Client: The target is a CBS domain-containing protein from Bacillales.

Target sequence: MKSVKDIMTSDVSVCRTDDCLSDAASLMKQKNIGAVPVCDTQGNLMGMVTDRDLVIRGYADKRPDSAPLQQVMSDHLFHCTPECSLEEASRIMAEHQVRRLPVVENGQLMGIISLGDLSTEEMSDEAAGEALQDISERPELH

Starting minibinder: SRFIDEDYDSDAELEMFDEILAAHIAELRAEMTEENREESEAHIAQKEEMREDIREILRRNAARR

Modelled complex:
Amino acid sequence: MKSVKDIMTSDVSVCRTDDCLSDAASLMKQKNIGAVPVCDTQGNLMGMVTDRDLVIRGYADKRPDSAPLQQVMSDHLFHCTPECSLEEASRIMAEHQVRRLPVVENGQLMGIISLGDLSTEEMSDEAAGEALQDISERPELH
Amino acid sequence: SRFIDEDYDSDAELEMFDEILAAHIAELRAEMTEENREESEAHIAQKEEMREDIREILRRNAARR
């Protein structure tokens, strides 16, 4: 049985809490990612910043590119553990409308898993292909 | 490589992001000095790349319609 630790990105590039908006944008471009974890110096996960956060909470609010990420990051994080099943990770993403989920153990960031990672893994499995057809009845139809 | 996640944002949101980026670029150009020119030009370049990604997504979406 596959768990999140089996498919997550474990070599995760992160920003620090006193990095600025331009640092996050640079990392996003360099690594071709749309979301960056924000950690303290000890590796504890403190928040997440997305490309949308940079634009909406940063630039739209007229913050300088030198503003610290703490001003724009999300610190109300949904996460999972390395042992979390792929199905549970998918459910958390759908329920909370998030496309990326940090993988955390004892407060420490262990990796990141994305909706694309889950979709790619499901497409390589014929049984998972049938499950994707059932997603059309997702609970976000409130 | 991409700054904006196309699977997440509607065309209307992308158009709004593009306008916000353009306004911020204009502010950086207006506030540019000889002391901050290299830094300001780097920030402008980042935002222009974001705008290019947004425009490509919008172009592809329009072609599908």
């Amino acid at each position: 049985m596959k768990s999140v630790k089996d498919i997550m990105t474990s070599d995760v590039s992160v920003c620090r809490t006193d990095d600025c908006l331009s640092d996050a944008a640079s990392l996003m471009k360099q690594k071709n990612i749309g979301a960056v974890p924000v950690c303290d110096t000890q590796g504890n996960l403190m928040g997440m910043v997305t490309d949308r956060d940079l634009v909406i909470r940063g630039y739209a609010d007229k913050r300088p590119d030198s503003a610290p990420l703490q001003q724009v990051m999300s610190d109300h994080l949904f996460h999972c553990t390395p042992e979390c099943s792929l199905e549970e990770a998918s459910r958390i993403m759908a329920e909370h409308q998030v496309r990326r989920l940090p993988v955390v153990e004892n407060g420490q960031l262990m990796g990141i898993i994305s909706l694309g990672d889950l979709s790619t893994e499901e497409m390589s499995d014929e049984a998972a292909g049938e499950a994707l057809q059932d997603i059309s009845e997702r609970p976000e139809l409130h | 490589s991409r700054f904006i996640d196309e699977d997440y944002d509607s065309d209307a949101e992308l158009e709004m992001f593009d306008e916000i980026l353009a306004a911020h670029i204009a502010e950086l150009r207006a506030e540019m000095t000889e002391e901050n020119r290299e830094e300001s030009e780097a920030h402008i370049a980042q935002k222009e790349e974001m705008r290019e990604d947004i425009r490509e997504i919008l172009r592809r979406n329009a072609a599908r319609r």

Consultant: All structures and binding outcomes here are predictions, with no experiments behind them.

Client: What does Leu21Phe do? In the binder's first helix, Leu21 rests against target Tyr59.

Consultant: It scores below the starting design, which remains the incumbent. No reliable binding mode emerges; perhaps a rigid ring fits beside that tyrosine less easily than leucine.

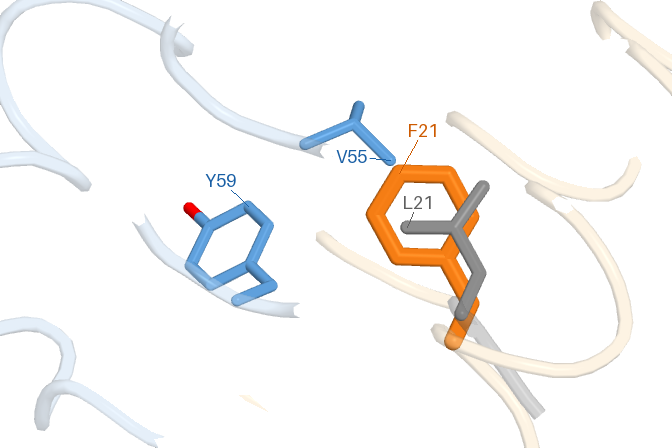
Leu21Phe near target Val55 and Tyr59, with the old side chain gray, the new one orange and target residues blue. The close-ups each come from a single predicted structure, whose polar contacts are dashed; the text counts only contacts that most of the models share.

Client: And Arg2Ser + Met50Leu? Loop residue Arg2 makes a backbone hydrogen bond to target Asn32, and Met50, in the second helix, touches target Tyr59.

Consultant: The pair is expected to reduce affinity sharply. The binder's placement becomes uncertain. Branched leucine may lack methionine's reach, though either swap could be responsible.

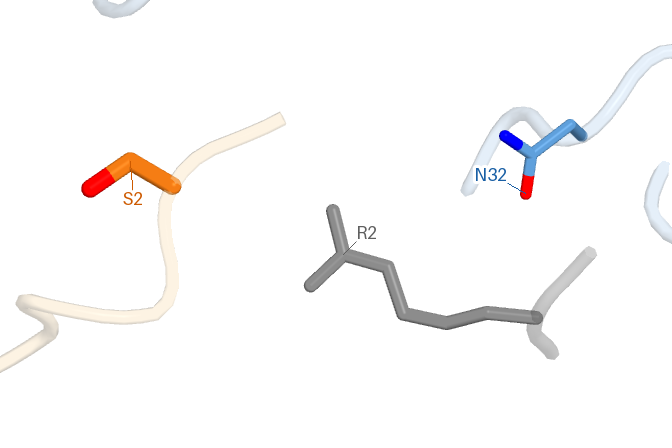
Arg2Ser beside target Asn32, overlaid on the incumbent's pose.

Client: How about Glu13Met + Lys47Glu? First-helix Glu13 forms a salt bridge with target Arg52; second-helix Lys47 forms one with target Asp65 and lies against target Tyr59.

Consultant: This design scores far below the incumbent and has no dependable pose. Both charge pairs are removed, and Glu47 might also repel the target's aspartate.

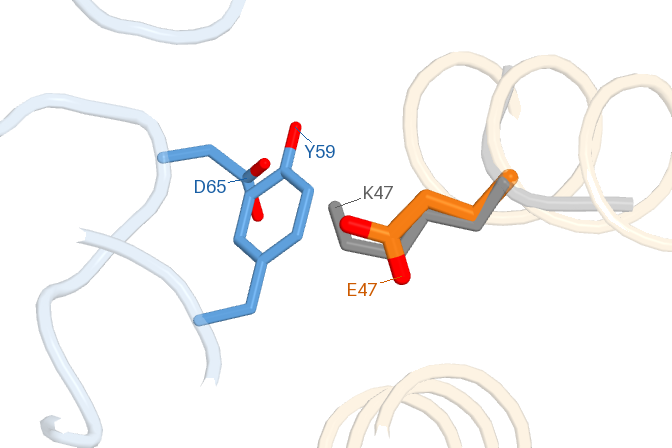
Lys47Glu near target Tyr59 and Asp65, overlaid on the incumbent's pose.

Client: What about Tyr8Asp? This loop tyrosine leans on target Arg52 and Arg99.

Consultant: It is predicted to diminish binding greatly, leaving no convincing complex. Arginines can lie flat against an aromatic ring, and a short acid apparently cannot replace that surface despite its complementary charge.

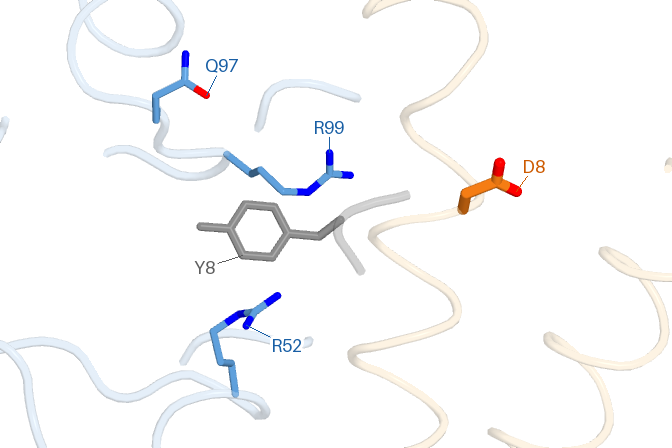
Tyr8Asp among target Arg52, Gln97 and Arg99, overlaid on the incumbent's pose.

Client: And Ser1Leu + Glu13Phe? The binder's terminal serine hydrogen-bonds to target Lys29, while Glu13 pairs with target Arg52.

Consultant: Together they score below the incumbent. The pose is unresolved, but neither hydrophobic side chain can supply its predecessor's polar interaction, which may explain the drop.

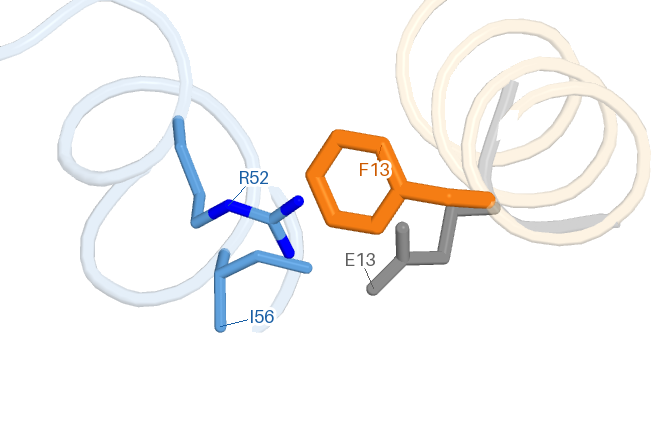
Glu13Phe near target Arg52 and Ile56, overlaid on the incumbent's pose.

Client: What happens with His24Arg + Lys47Phe? Both original residues contact target Tyr59. First-helix His24 also hydrogen-bonds to target Arg63's backbone, and Lys47 pairs with target Asp65.

Consultant: These swaps are expected to reduce affinity. No clear placement emerges. Losing the salt bridge or histidine's compact fit could each matter.

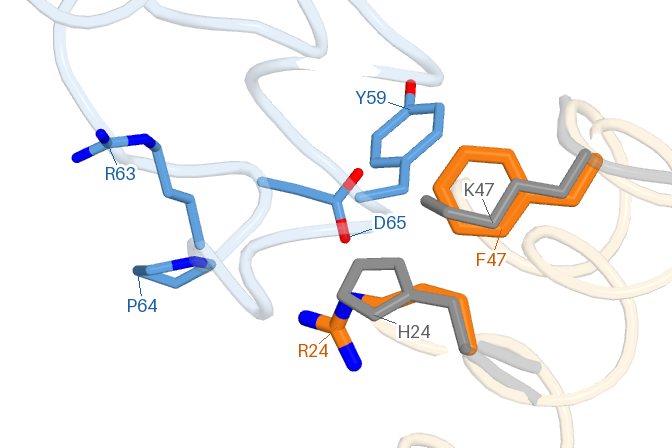
His24Arg + Lys47Phe around target Tyr59, Arg63 and Asp65, overlaid on the incumbent's pose.

Client: And Ile20Val? From the first helix, Ile20 meets target Val55, Tyr59 and Ala60.

Consultant: Valine scores below isoleucine, with no trustworthy pose. Being one carbon smaller, it probably fills this hydrophobic patch less completely.

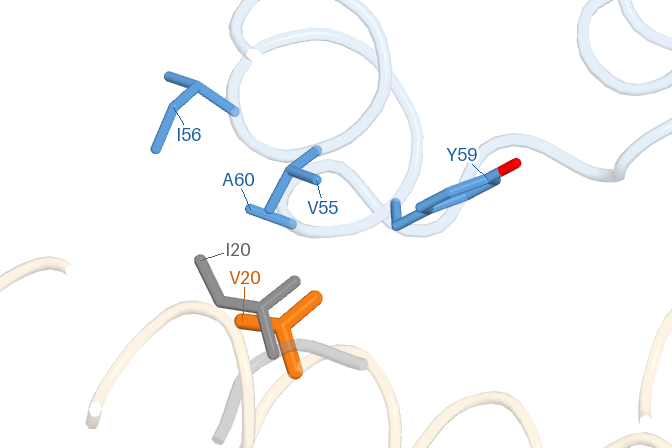
Ile20Val beside target Val55, Tyr59 and Ala60.

Client: How does Tyr8Gln + Phe17Leu fare? Tyr8 contacts target Arg52 and Arg99; first-helix Phe17 covers target Arg52, Val55 and Ile56.

Consultant: It is predicted to diminish binding severely, and the complex is poorly defined. Removing both rings likely sacrifices broad contact surfaces, although their separate costs are unknown.

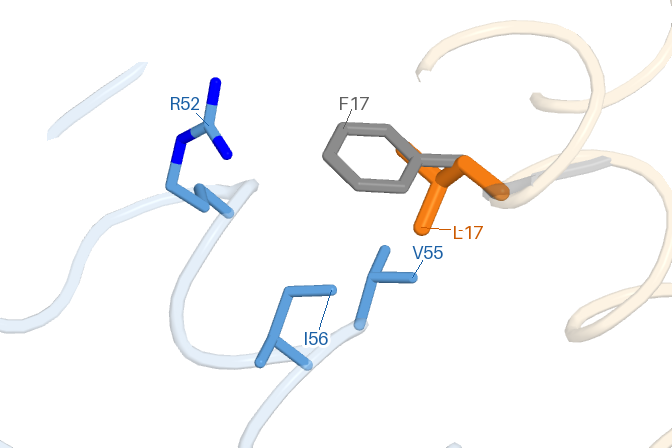
Phe17Leu near target Arg52, Val55 and Ile56, overlaid on the incumbent's pose.

Client: What about Phe17Tyr, on that same patch?

Consultant: This swap is expected to enhance affinity, and the design becomes the incumbent. Tyr17 keeps the ring's contacts and adds a hydrogen bond to target Arg52. That seems to outweigh the loss of binder Glu13's salt bridge to the same arginine.

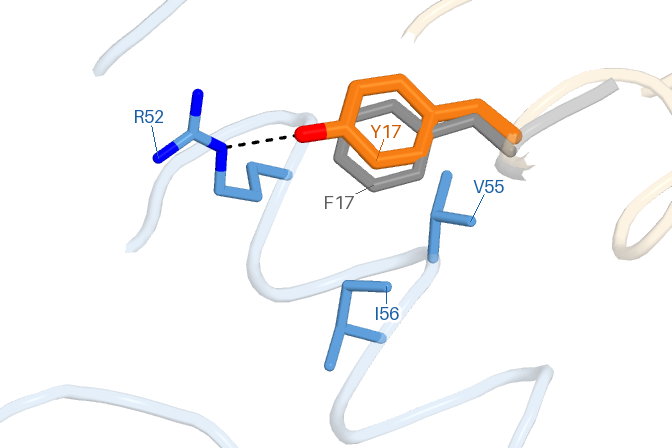
Phe17Tyr with target Arg52, Val55 and Ile56.

Client: And Phe3His + Asp9His, in the opening loop? In the incumbent, Phe3 touches target Met28, Lys29 and Asp51, while Asp9 forms a salt bridge with target Arg52.

Consultant: The design scores above the incumbent, so both swaps join Tyr17. The binder shifts, with His3 against target Ala25 and Lys29, and His9 hydrogen-bonded to target Asp51. The new bond or the repositioning may help, but neither swap can be credited alone.

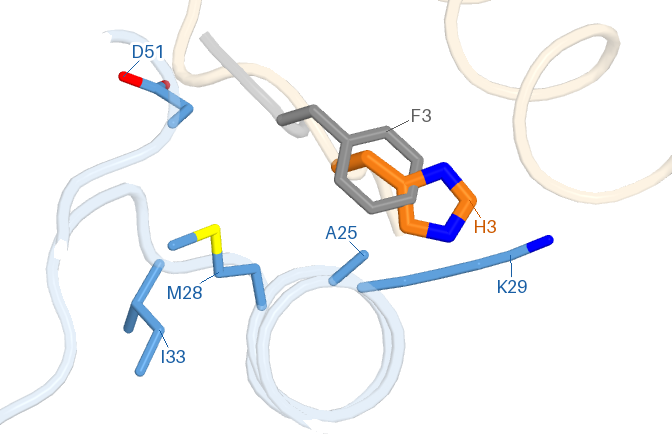
Phe3His among target Ala25, Met28, Lys29 and Asp51.

Client: What does Ser10Thr + Glu27Trp do? Loop residue Ser10 has no persistent target contact; first-helix Glu27 lies against target Lys62 in a salt bridge.

Consultant: The pair is predicted to boost binding and is carried forward. Trp27 spreads across target Lys62, Arg63 and Pro64, while Thr10 still lacks a steady partner. A broad ring covering this target loop is a plausible reason, though threonine could contribute indirectly.

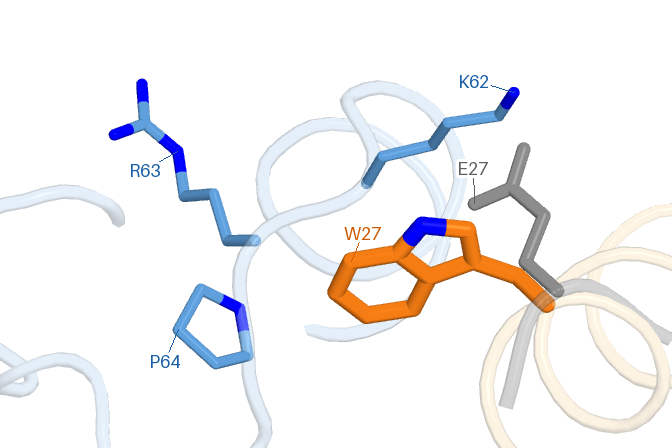
Glu27Trp beside target Lys62, Arg63 and Pro64.

Client: How about Ile4Phe + His43Glu? Ile4, in the loop, has no consistent partner, and second-helix His43 touches target Asp65.

Consultant: This design scores below the incumbent. Phe4 reaches target Asp51 and Val55, and Glu43 hydrogen-bonds to target Asp65's backbone, but brings two negative charges together. Among other rearrangements, binder His24 trades its backbone partner from target Arg63 to Tyr59, and Trp27 loses target Pro64. Repulsion and those losses may outweigh the gains.

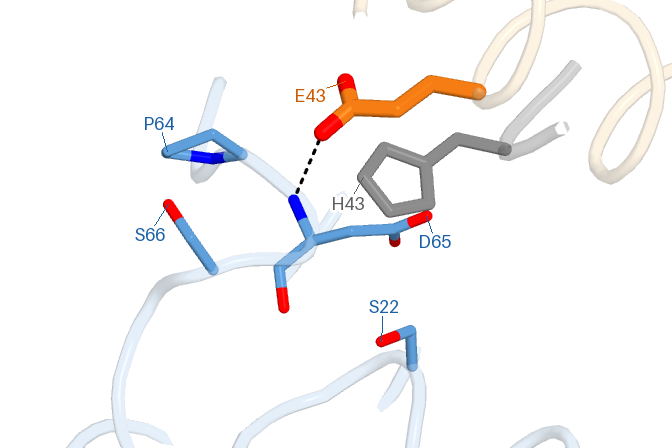
His43Glu near target Ser22, Pro64 and Asp65.

Client: And Ile4Glu + His24Trp? Ile4 is unengaged, while His24 contacts target Tyr59 and the backbone of target Arg63.

Consultant: They are expected to reduce affinity greatly, with no credible pose. Tryptophan may be too bulky for histidine's site, although the added acid could also hurt.

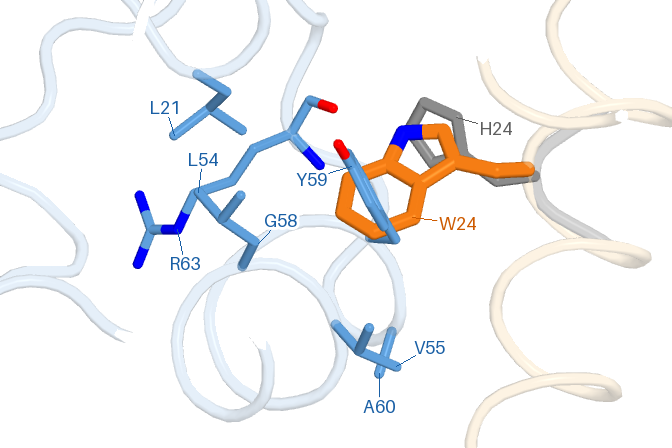
His24Trp near target Val55, Tyr59 and Arg63, overlaid on the incumbent's pose.

Client: What about Glu13Gln alone? In this incumbent, Glu13 again pairs with target Arg52.

Consultant: It is predicted to diminish binding. Gln13 makes no lasting target contact. Since glutamine is similar in size but neutral, the charge appears to be what matters.

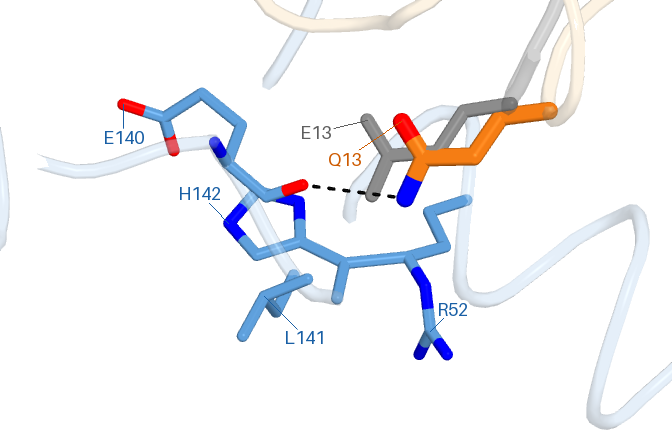
Glu13Gln near target Arg52 and His142.

Client: And Asp5Phe? This loop aspartate now only grazes target Arg100.

Consultant: It scores about level with the incumbent, so Asp5 stays. Phe5 settles against target Asp51 and Val55, and binder Ile4 picks up target Met28. The contacts don't explain why this brings no gain.

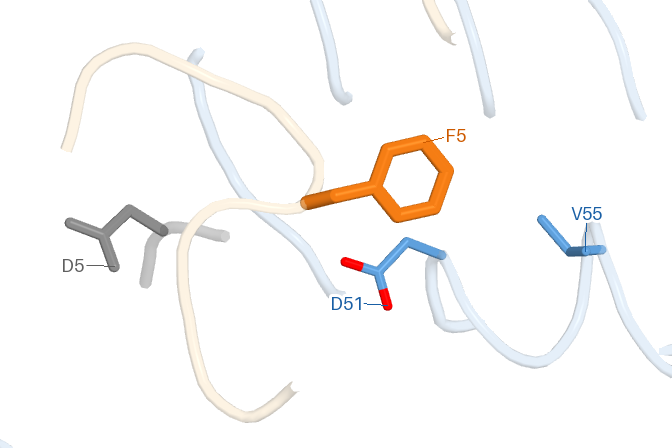
Asp5Phe beside target Asp51 and Val55, with the incumbent overlaid on the new pose.

Client: How does Gln46Asn fare? From the second helix, Gln46 touches target Ser22 and Ala25, hydrogen-bonding to that serine's backbone and to target Ser26.

Consultant: Asparagine scores below glutamine. It merely brushes target Lys29, probably because its shorter side chain cannot carry the amide to either serine.

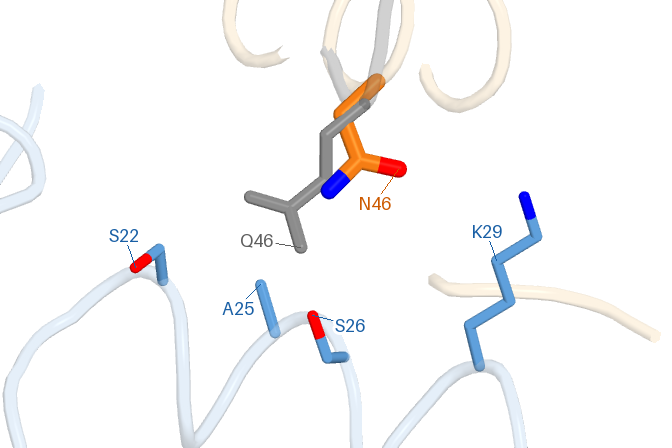
Gln46Asn among target Ser22, Ala25, Ser26 and Lys29.

Client: And Glu13Pro + Glu49Asp? Glu13 pairs with target Arg52; second-helix Glu49 lightly contacts target Lys29.

Consultant: The combination is predicted to diminish binding substantially, and its placement is unreliable. Proline removes the charge and may distort the first helix, though Asp49 could share the blame.

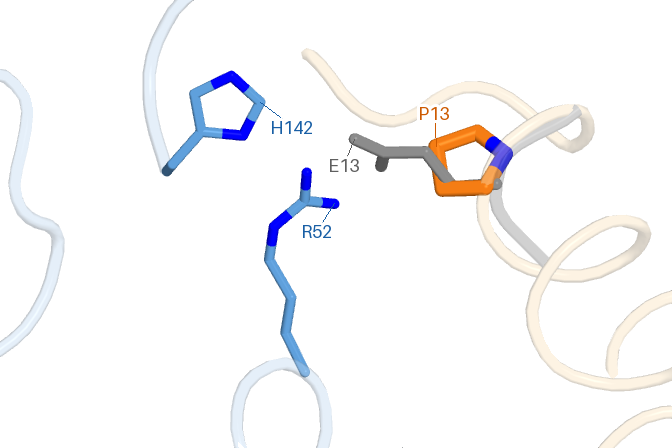
Glu13Pro near target Arg52 and His142, overlaid on the incumbent's pose.

Client: Which design comes out best overall?

Consultant: The one carrying Phe3His + Asp9His + Ser10Thr + Phe17Tyr + Glu27Trp. It scores far above the start, with a confidently predicted interface.

Its sequence: SRHIDEDYHTDAELEMYDEILAAHIAWLRAEMTEENREESEAHIAQKEEMREDIREILRRNAARR

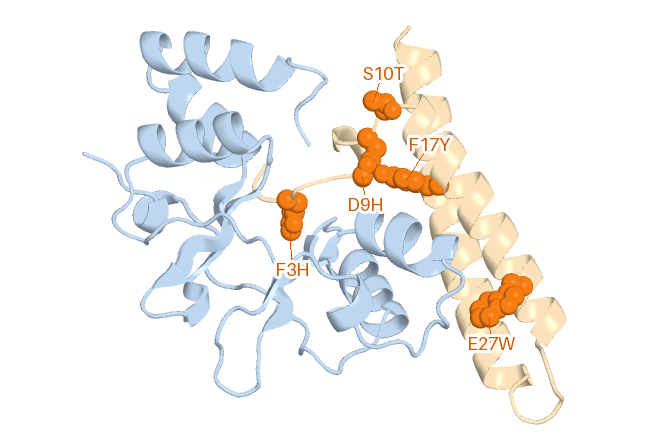
The final complex, with the target pale blue, the binder pale orange and side chains changed from the start as orange spheres.

Client: So what does this target want from a binder?

Consultant: The predictions favor a closely fitted hydrophobic center. Binder Tyr17 and Ile20 cover the target helix around Val55, while binder Leu21, His24, Lys47 and Met50 gather around target Tyr59. Rings appear to suit the target's basic side chains: Tyr8 against target Arg99 and Arg100, Tyr17 hydrogen-bonding to target Arg52, and probably Trp27 along the target's Lys62 loop.

Around that center, they favor polar groups with matching charge and reach: acidic Glu13 for target Arg52, basic Lys47 for target Asp65, and the long amide of Gln46 for target Ser22 and Ser26. Binder His9 and His24 supply hydrogen bonds to target Asp51 and the target Arg63 backbone, respectively.

They disfavor removing Tyr8's ring, neutralizing Glu13, shortening Ile20 or Gln46, and putting phenylalanine at binder position 21. With less certainty, since those swaps come in pairs, they also argue against larger residues at binder position 24 and acids facing target Asp65.